# A Minibinder Against a Variovorax Transport-Associated Protein

A lone arginine sits in a loop beside a patch of phenylalanines, prolines and aliphatic side chains. It is the only charged residue in this site on the target, a transport-associated OB type 2 domain-containing protein from Variovorax.

Target sequence: MLLRDGRIEQVGSPPEIFERPRSAFVAGFIGTPPMNLMEMTVHRLDDGQCELRGGGGSVRVDARRFALDGRERVTLGVRPAHLRIDTEAGRDGGFAGEVLLVEYLGNEVLVSVGQGSEEIAVLLPSAGSPRLGERLHVVADAQQVHLFDVESGASLLRSGTALH

Starting minibinder, 79 residues: SLSNVTPKELQDLLEFLELLYAAYENAIKNGEATEKWIEQYKEFKPLYKEFKEEHEKDPPNPKEMERIMERLQAWFARQ

Folding the sequences together gives this model.
């Protein structure tokens, strides 16, 4: 059927479709640079929040945005452009590591930050780019993260949840 | 690698592309499309059609599917 009741009205605009990949594969396929994907353990908190831990770091998210359904593990997705360098000492959360690679993309650089076998890519302006071996603390915008089921790769974002 | 994509992953991609295609078509039909979206649609539509046609074959040619997917991925990279 070319039209399905309610589906066209709920599909949204092209940017909205880009913002809600339905699986980890699609999320990795459509991004440039590719979305960071890493397996995390889920630690539920009292206030409707949960803390995701893995990759040498953590992210706190509003559990109400996601169909967690008792899962102990999820795949976290975060685009390199939705990460930033945080210079505040003592801040909870984020991912710490050393610059492993700097790739120049014109006005921007893609910086791989890692510790051991774990790494995360962050997109930064070319001006003032960090140097190899520099230790950085990378934080995610919690409103821009994606969660996927570890086994199926299906997005866990609840229907009707606003994207920012 | 695009050479090791599973049938489920191809189906997931097809469903995403169909949603994106419908979003562009609806925006254009309703006069809501920006000039940027119209230009994106012009480039996207033939790639989507090639992917859908190849996906509908029984079986799809793996080398042709890989080539189409590489062109789609490159297009997404430019957006």
């Amino acid at each position: 059927m070319l039209l399905r009741d309610g589906r066209i009205e709920q599909v949204g605009s092209p940017p909205e479709i880009f913002e809600r990949p339905r699986s980890a594969f699609v999320a990795g396929f459509i991004g440039t640079p590719p979305m960071n994907l890493m397996e995390m353990t889920v630690h539920r908190l009292d206030d409707g929040q949960c803390e995701l831990r893995g990759g040498g770091g953590s992210v706190r998210v509003d559990a109400r945005r996601f169909a967690l359904d008792g899962r102990e593990r999820v795949t976290l997705g975060v685009r390199p452009a939705h990460l930033r360098i945080d210079t505040e000492a003592g801040r909870d959360g984020g991912f710490a590591g050393e610059v492993l690679l700097v790739e120049y993309l014109g006005n921007e650089v893609l910086v791989s930050v890692g510790q051991g076998s774990e790494e995360i890519a962050v997109l930064l302006p070319s001006a003032g780019s960090p140097r190899l071996g520099e230790r950085l603390h990378v934080v995610a915008d919690a409103q821009q993260v994606h969660l996927f089921d570890v086994e199926s790769g299906a997005s866990l974002l609840r229907s009707g949840t606003a994207l920012h | 690698s695009l050479s090791n994509v599973t049938p489920k992953e191809l189906q997931d991609l097809l469903e995403f592309l169909e949603l994106l295609y419908a979003a562009y078509e609806n925006a254009i039909k309703n006069g809501e499309a920006t000039e940027k979206w119209i230009e994106q649609y012009k480039e996207f539509k033939p790639l989507y059609k090639e992917f859908k046609e190849e996906h509908e074959k029984d079986p799809p040619n793996p080398k042709e599917m890989e080539r189409i997917m590489e062109r789609l991925q490159a297009w997404f990279a430019r957006q």

The binder's first helix lies across the site, reaching the target's Phe25 and Phe29 at one end and Arg22 and Pro14 farther along. Its second helix meets the target's Pro14 and Pro15, and its third covers Phe18 and Phe29. None of these binders has been made or assayed, so every structure and binding effect is a prediction.

Each candidate adds replacements to the running best, initially the starting design, and is compared with it.

## 1. Binder positions 9 and 73

E9Q with Q73H is predicted to be neutral. Binder Gln9 rests against the target's Phe25 as the glutamate did, and His73 preserves both the contact with target Phe29 and the hydrogen bond to its backbone. Histidine, like glutamine, can donate such a bond. The starting design stays.

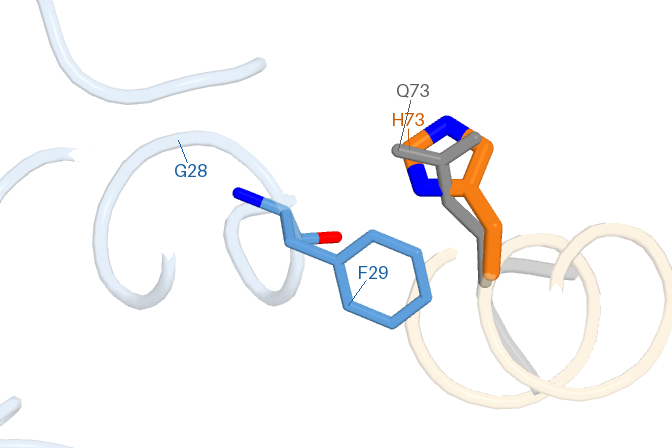
Q73H beside target Gly28 and Phe29, with the old side chain gray, the new one orange and target residues blue. Only one of the repeated predictions is pictured each time, with dashes for its possible hydrogen bonds; the description keeps to bonds found in a majority of the models.

## 2. Binder positions 12 and 16

With D12Y and F16W, predicted binding is essentially unchanged. Binder Tyr12 still meets target Ser23. The new tryptophan keeps the target's Ile17, Val26 and Ile30, reaches Phe18 and hydrogen-bonds to the Ile17 backbone, while binder Trp75 loses Phe18. A larger ring apparently fits, but neither replacement is kept.

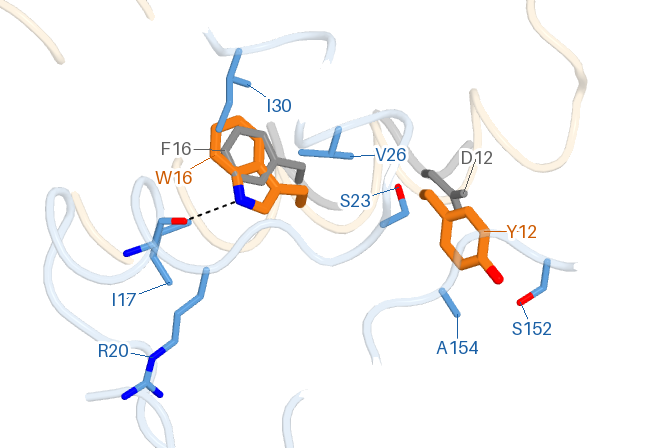
F16W and D12Y with target Ile17, Ser23, Val26 and Ile30.

## 3. Binder positions 2, 5 and 19

L2Y, V5W and L19D together come out level in the prediction and are dropped. Binder Tyr2 lets go of target Phe29, which Trp5 picks up. Binder Asp19 trades nonpolar contact with target Val11 for a salt bridge to Arg22, while Leu13 and Met69 lose target Phe25. Gains and losses may cancel.

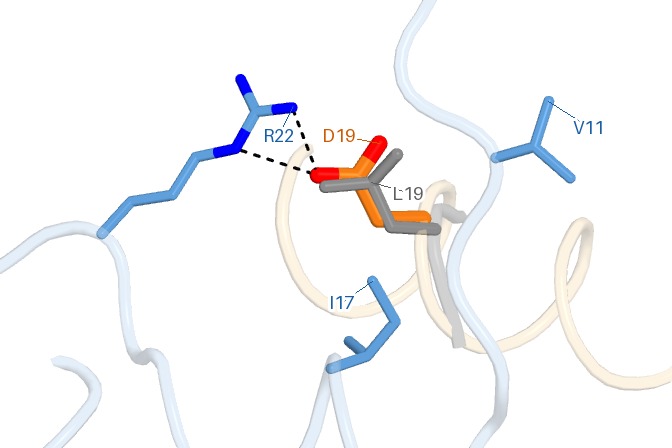
L19D with target Val11, Ile17 and Arg22.

## 4. Binder positions 2 and 19

Predicted affinity holds steady with L2M and L19Y. Binder Met2 inherits the contact with target Phe29. The tyrosine leaves target Val11, lies against Leu2 and Ile17, and hydrogen-bonds to Arg22. Position 19 seems to accept quite different side chains, and the starting design remains the running best.

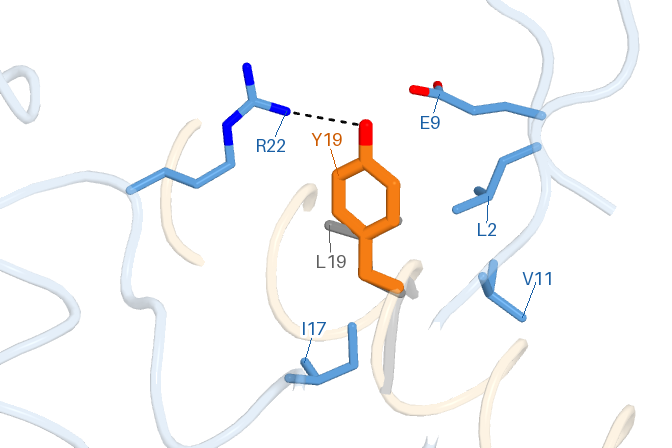
L19Y among target Leu2, Val11, Ile17 and Arg22.

## 5. Binder positions 9, 19 and 73

The combination of E9I, L19E and Q73L is predicted to be deleterious. Binder Glu19 forms a salt bridge with target Arg22 but leaves Val11 and Ile17, and Leu73 cannot hydrogen-bond to the target's Phe29 backbone. Although binder Ile9 holds target Phe25, the binder's Leu2, Val5 and Asp12 lose their contacts. This loosening may outweigh the salt bridge, and the set is discarded.

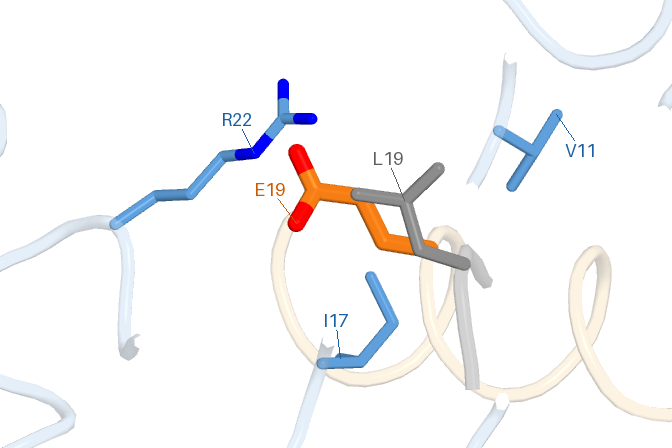
L19E with target Val11, Ile17 and Arg22.

## 6. Binder positions 16, 20 and 73

Predicted affinity falls sharply with F16V, L20Y and Q73I, and no reliable bound arrangement emerges. Binder Phe16 and Leu20 had covered the nonpolar surface around target Ile17. Valine may leave a gap there and tyrosine may crowd it, while isoleucine at 73 removes a hydrogen-bond donor. Their effects cannot be separated, and none is kept.

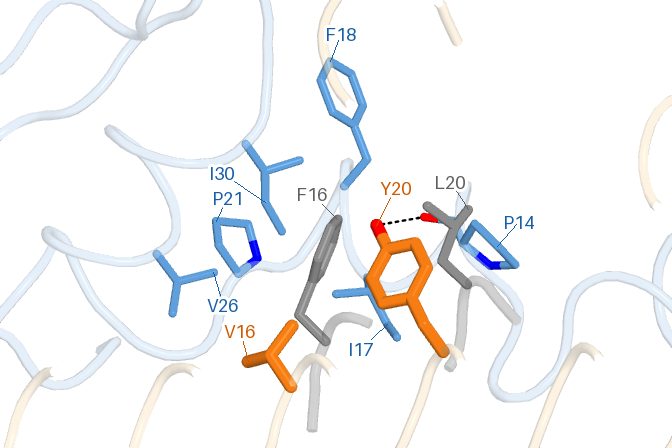
L20Y and F16V with target Pro14, Ile17, Phe18, Val26 and Ile30.

## 7. Binder positions 13 and 20

L13D with L20A comes out far behind in the prediction, with the binder's placement uncertain. Its Leu13 had lain against target Phe25 and Phe29, a poor setting for a carboxylate that favors water. Alanine probably cannot fill the space Leu20 occupied by target Pro14, Ile17 and Phe18. Both leucines stay.

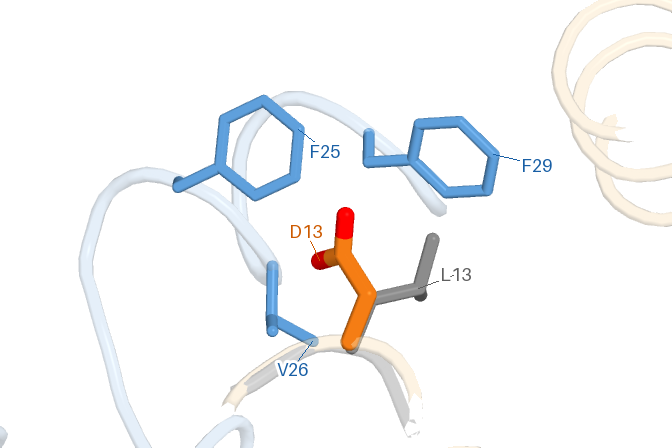
L13D, laid onto the earlier design's pose, with target Phe25, Val26 and Phe29.

## 8. Binder positions 9, 13 and 16

For E9Q, L13R and F16L, predicted binding is greatly reduced, and the complex cannot be modelled dependably. E9Q was tolerated in candidate 1, so the others are likelier causes. Arginine would bring charge against the target's Phe25 and Phe29, and leucine offers less surface than binder Phe16. The running best stands.

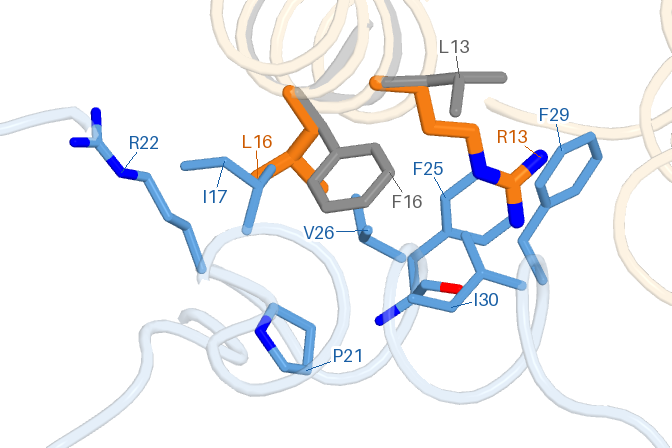
F16L and L13R, laid onto the earlier design's pose, with target Ile17, Phe25, Val26, Phe29 and Ile30.

## 9. Binder positions 9, 17 and 19

With E9Q, L17A and L19E, predicted binding is improved, and all three are carried forward. Binder Glu19 pairs with target Arg22 and, unlike in candidate 5, still touches Ile17. Binder Gln9 keeps target Phe25, and binder position 17 has no steady target contact before or after.

Elsewhere, binder Phe16 gains target Phe18 as Trp75 loses it, and Gln73 gives up its hydrogen bond. The salt bridge plausibly helps, but since it also formed in candidates 3 and 5, it cannot explain the gain alone.

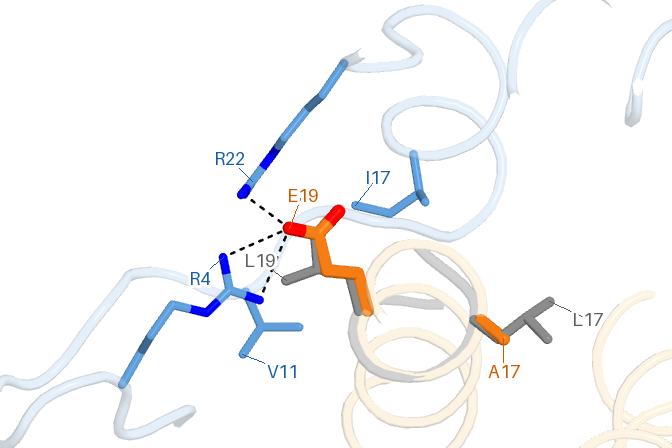
L19E and L17A with target Arg4, Val11, Ile17 and Arg22.

## 10. Binder positions 19 and 20

E19K and L20K are predicted to be strongly deleterious, leaving no trustworthy model of the complex. The first puts a positive charge where the binder had paired with target Arg22. The second brings charge to the nonpolar surface of target Pro14, Ile17 and Phe18. Either could be responsible, and both are dropped.

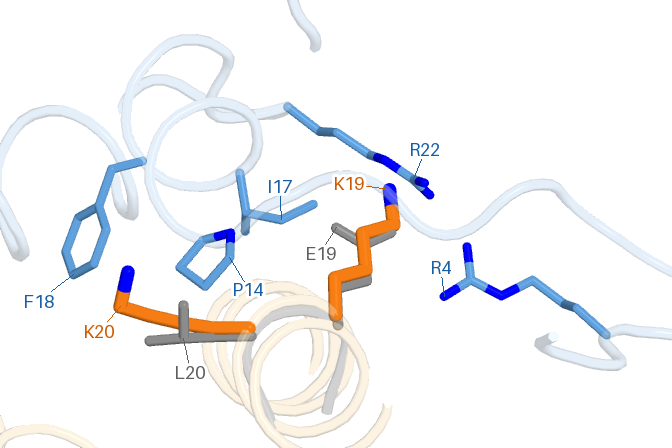
E19K and L20K, laid onto the earlier design's pose, with target Pro14, Ile17, Phe18 and Arg22.

## 11. Binder positions 51 and 73

Predicted affinity rises with F51Y and Q73H, making this candidate the running best. Binder position 51, in the second helix, makes no steady target contact either way, and His73 touches target Phe29 as glutamine did.

The differences lie elsewhere. Binder Glu15 joins Glu19 in pairing with target Arg22, and Phe16 reaches target Pro21, while the binder's Leu2 and Leu72 leave Phe29. A small shift in seating may be responsible, but neither replacement's own contacts explain it.

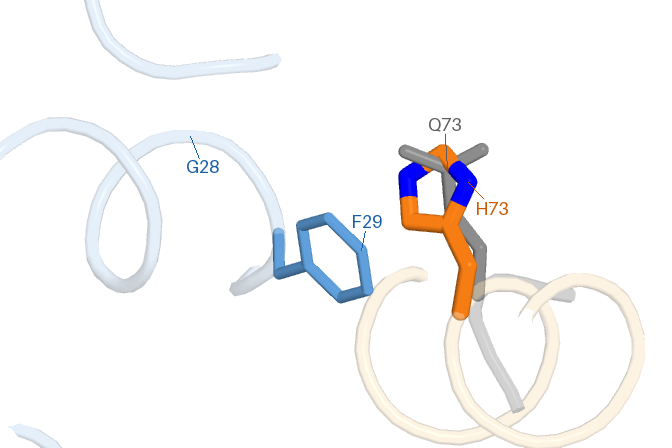
Q73H next to target Gly28 and Phe29.

## 12. Binder positions 16, 22 and 23

F16L, A22S and A23L come out well behind in the prediction and are not kept. Binder Phe16 had spanned target Ile17, Phe18, Pro21, Val26 and Ile30, whereas leucine reaches only Val26. Binder Ser22 loses target Val11, and Leu23 spreads onto target Gly12, Ser13 and Ile17. Losing the ring is a likely cost, though the bulkier Leu23 could also displace the helix.

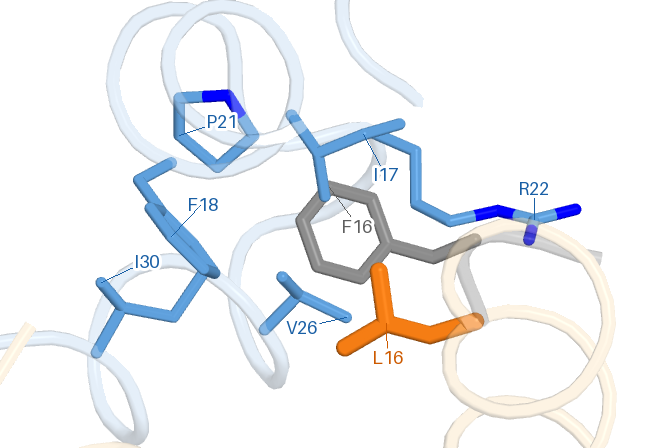
F16L with target Ile17, Phe18, Pro21, Val26 and Ile30.

## 13. Binder positions 37 and 73

Predicted binding is much reduced by W37E with H73R. Binder Trp37 had covered target Pro14 and Pro15, which glutamate only grazes. Binder Arg73 still meets target Phe29, but across the interface Glu15 loses its salt bridge to target Arg22 and Phe16 loses Pro21. This pair alone cannot show which replacement matters more, and both are discarded.

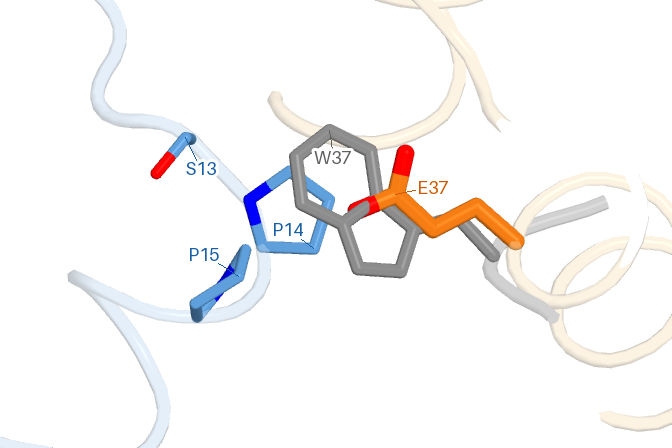
W37E with target Ser13, Pro14 and Pro15.

## 14. Binder positions 12, 15 and 16

With D12E, E15A and F16R, predicted affinity drops steeply and the binder finds no well-defined placement. Binder Asp12 had only brushed the target. Alanine at 15 removes a partner of target Arg22, and arginine at 16 puts charge among the target's Ile17, Val26 and Ile30, probably the harsher change. Nothing is carried forward.

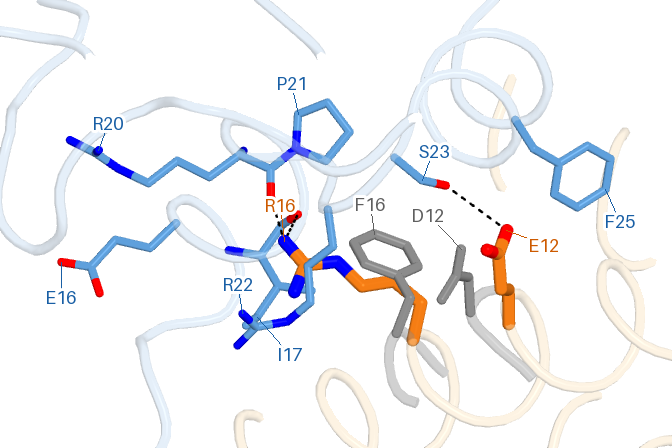
F16R and D12E with target Ile17, Pro21, Arg22, Ser23 and Phe25.

## 15. Binder positions 22 and 37

A22E with W37E is neutral in the prediction, so the running best is retained. Binder Glu22 only skims target Val11, and Glu37 again makes little contact with the target's prolines. These peripheral contacts appear dispensable. The comparison points to H73R, alone or in combination, as the liability in candidate 13.

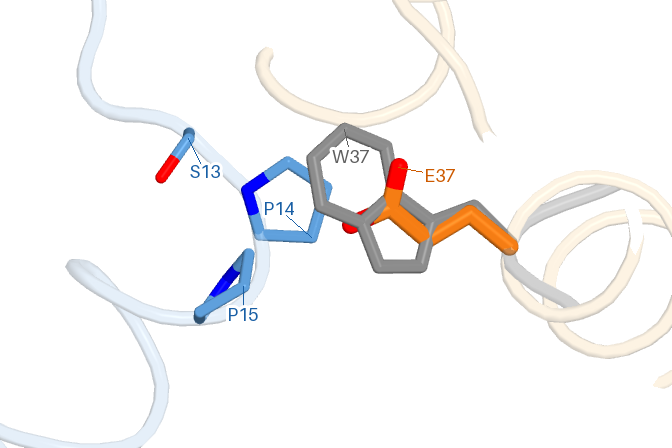
W37E beside target Ser13, Pro14 and Pro15.

## 16. Binder positions 15 and 19

E15Q and E19M reduce predicted binding. Both salt bridges to target Arg22 disappear: binder Gln15 hardly reaches it, and Met19 retains only target Ile17. Binder Phe16 also loses target Pro21. This suggests that the acidic pair is useful, without showing each member's share, and both glutamates stay.

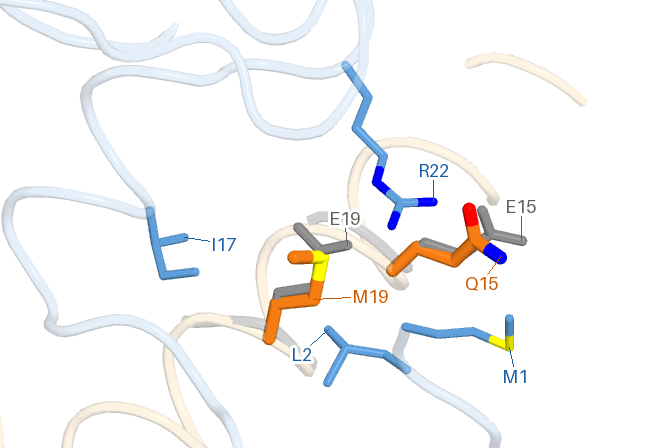
E19M and E15Q with target Ile17 and Arg22.

## 17. Binder positions 77 and 79

A77S with Q79L comes out behind in the prediction and is set aside. The backbone of binder Ala77 had hydrogen-bonded to target Phe29 and Thr32, whereas Ser77 makes only glancing contact with Gly31 and Thr32. Binder Leu79 keeps target Phe18, but Glu15 loses its salt bridge. Since serine has the same backbone groups as alanine, the lost bonds suggest a shift of the helix end.

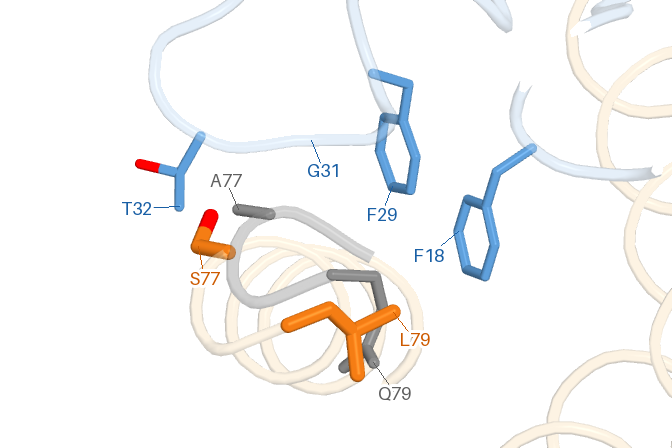
A77S and Q79L with target Phe18, Phe29, Gly31 and Thr32.

## What the target wants from a binder

The best design overall is candidate 11, carrying E9Q, L17A, L19E, F51Y and Q73H. Its interface is modelled with confidence, and its predicted binding is greatly improved over the start.

Final sequence: SLSNVTPKQLQDLLEFAEELYAAYENAIKNGEATEKWIEQYKEFKPLYKEYKEEHEKDPPNPKEMERIMERLHAWFARQ

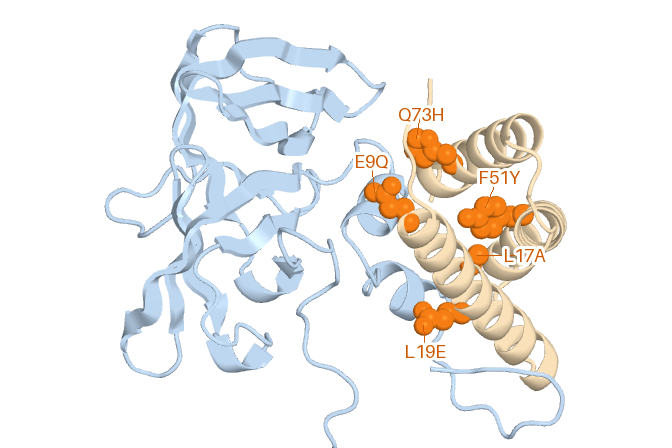
The whole final complex, with the target pale blue, the binder pale orange and the side chains that differ from the start as orange spheres.

Because replacements came in groups, preferences at single positions are inferences. The predictions favor a nonpolar core on the binder's first helix: leucine at 13 against target Phe25 and Phe29, a large aromatic at 16 over target Ile17, Val26 and Ile30, and leucine at 20 by target Pro14 and Phe18. Every candidate that shrinks or charges one of these comes out far behind in the prediction.

Beside this core, the predictions favor glutamates at binder positions 15 and 19, facing target Arg22. On the third helix they favor histidine or glutamine at 73 against target Phe29, and alanine at 77, whose backbone bonds to the target's Phe29 and Thr32. Binder Phe76, never varied, adds contact with target Phe18, Phe29 and Ile30.

Binder positions 2, 5, 12, 22 and 37 appear more forgiving. Besides disturbing the core, the changes to avoid on this predicted evidence are lysine at 19, removal of both glutamates, and arginine or an aliphatic side chain at 73.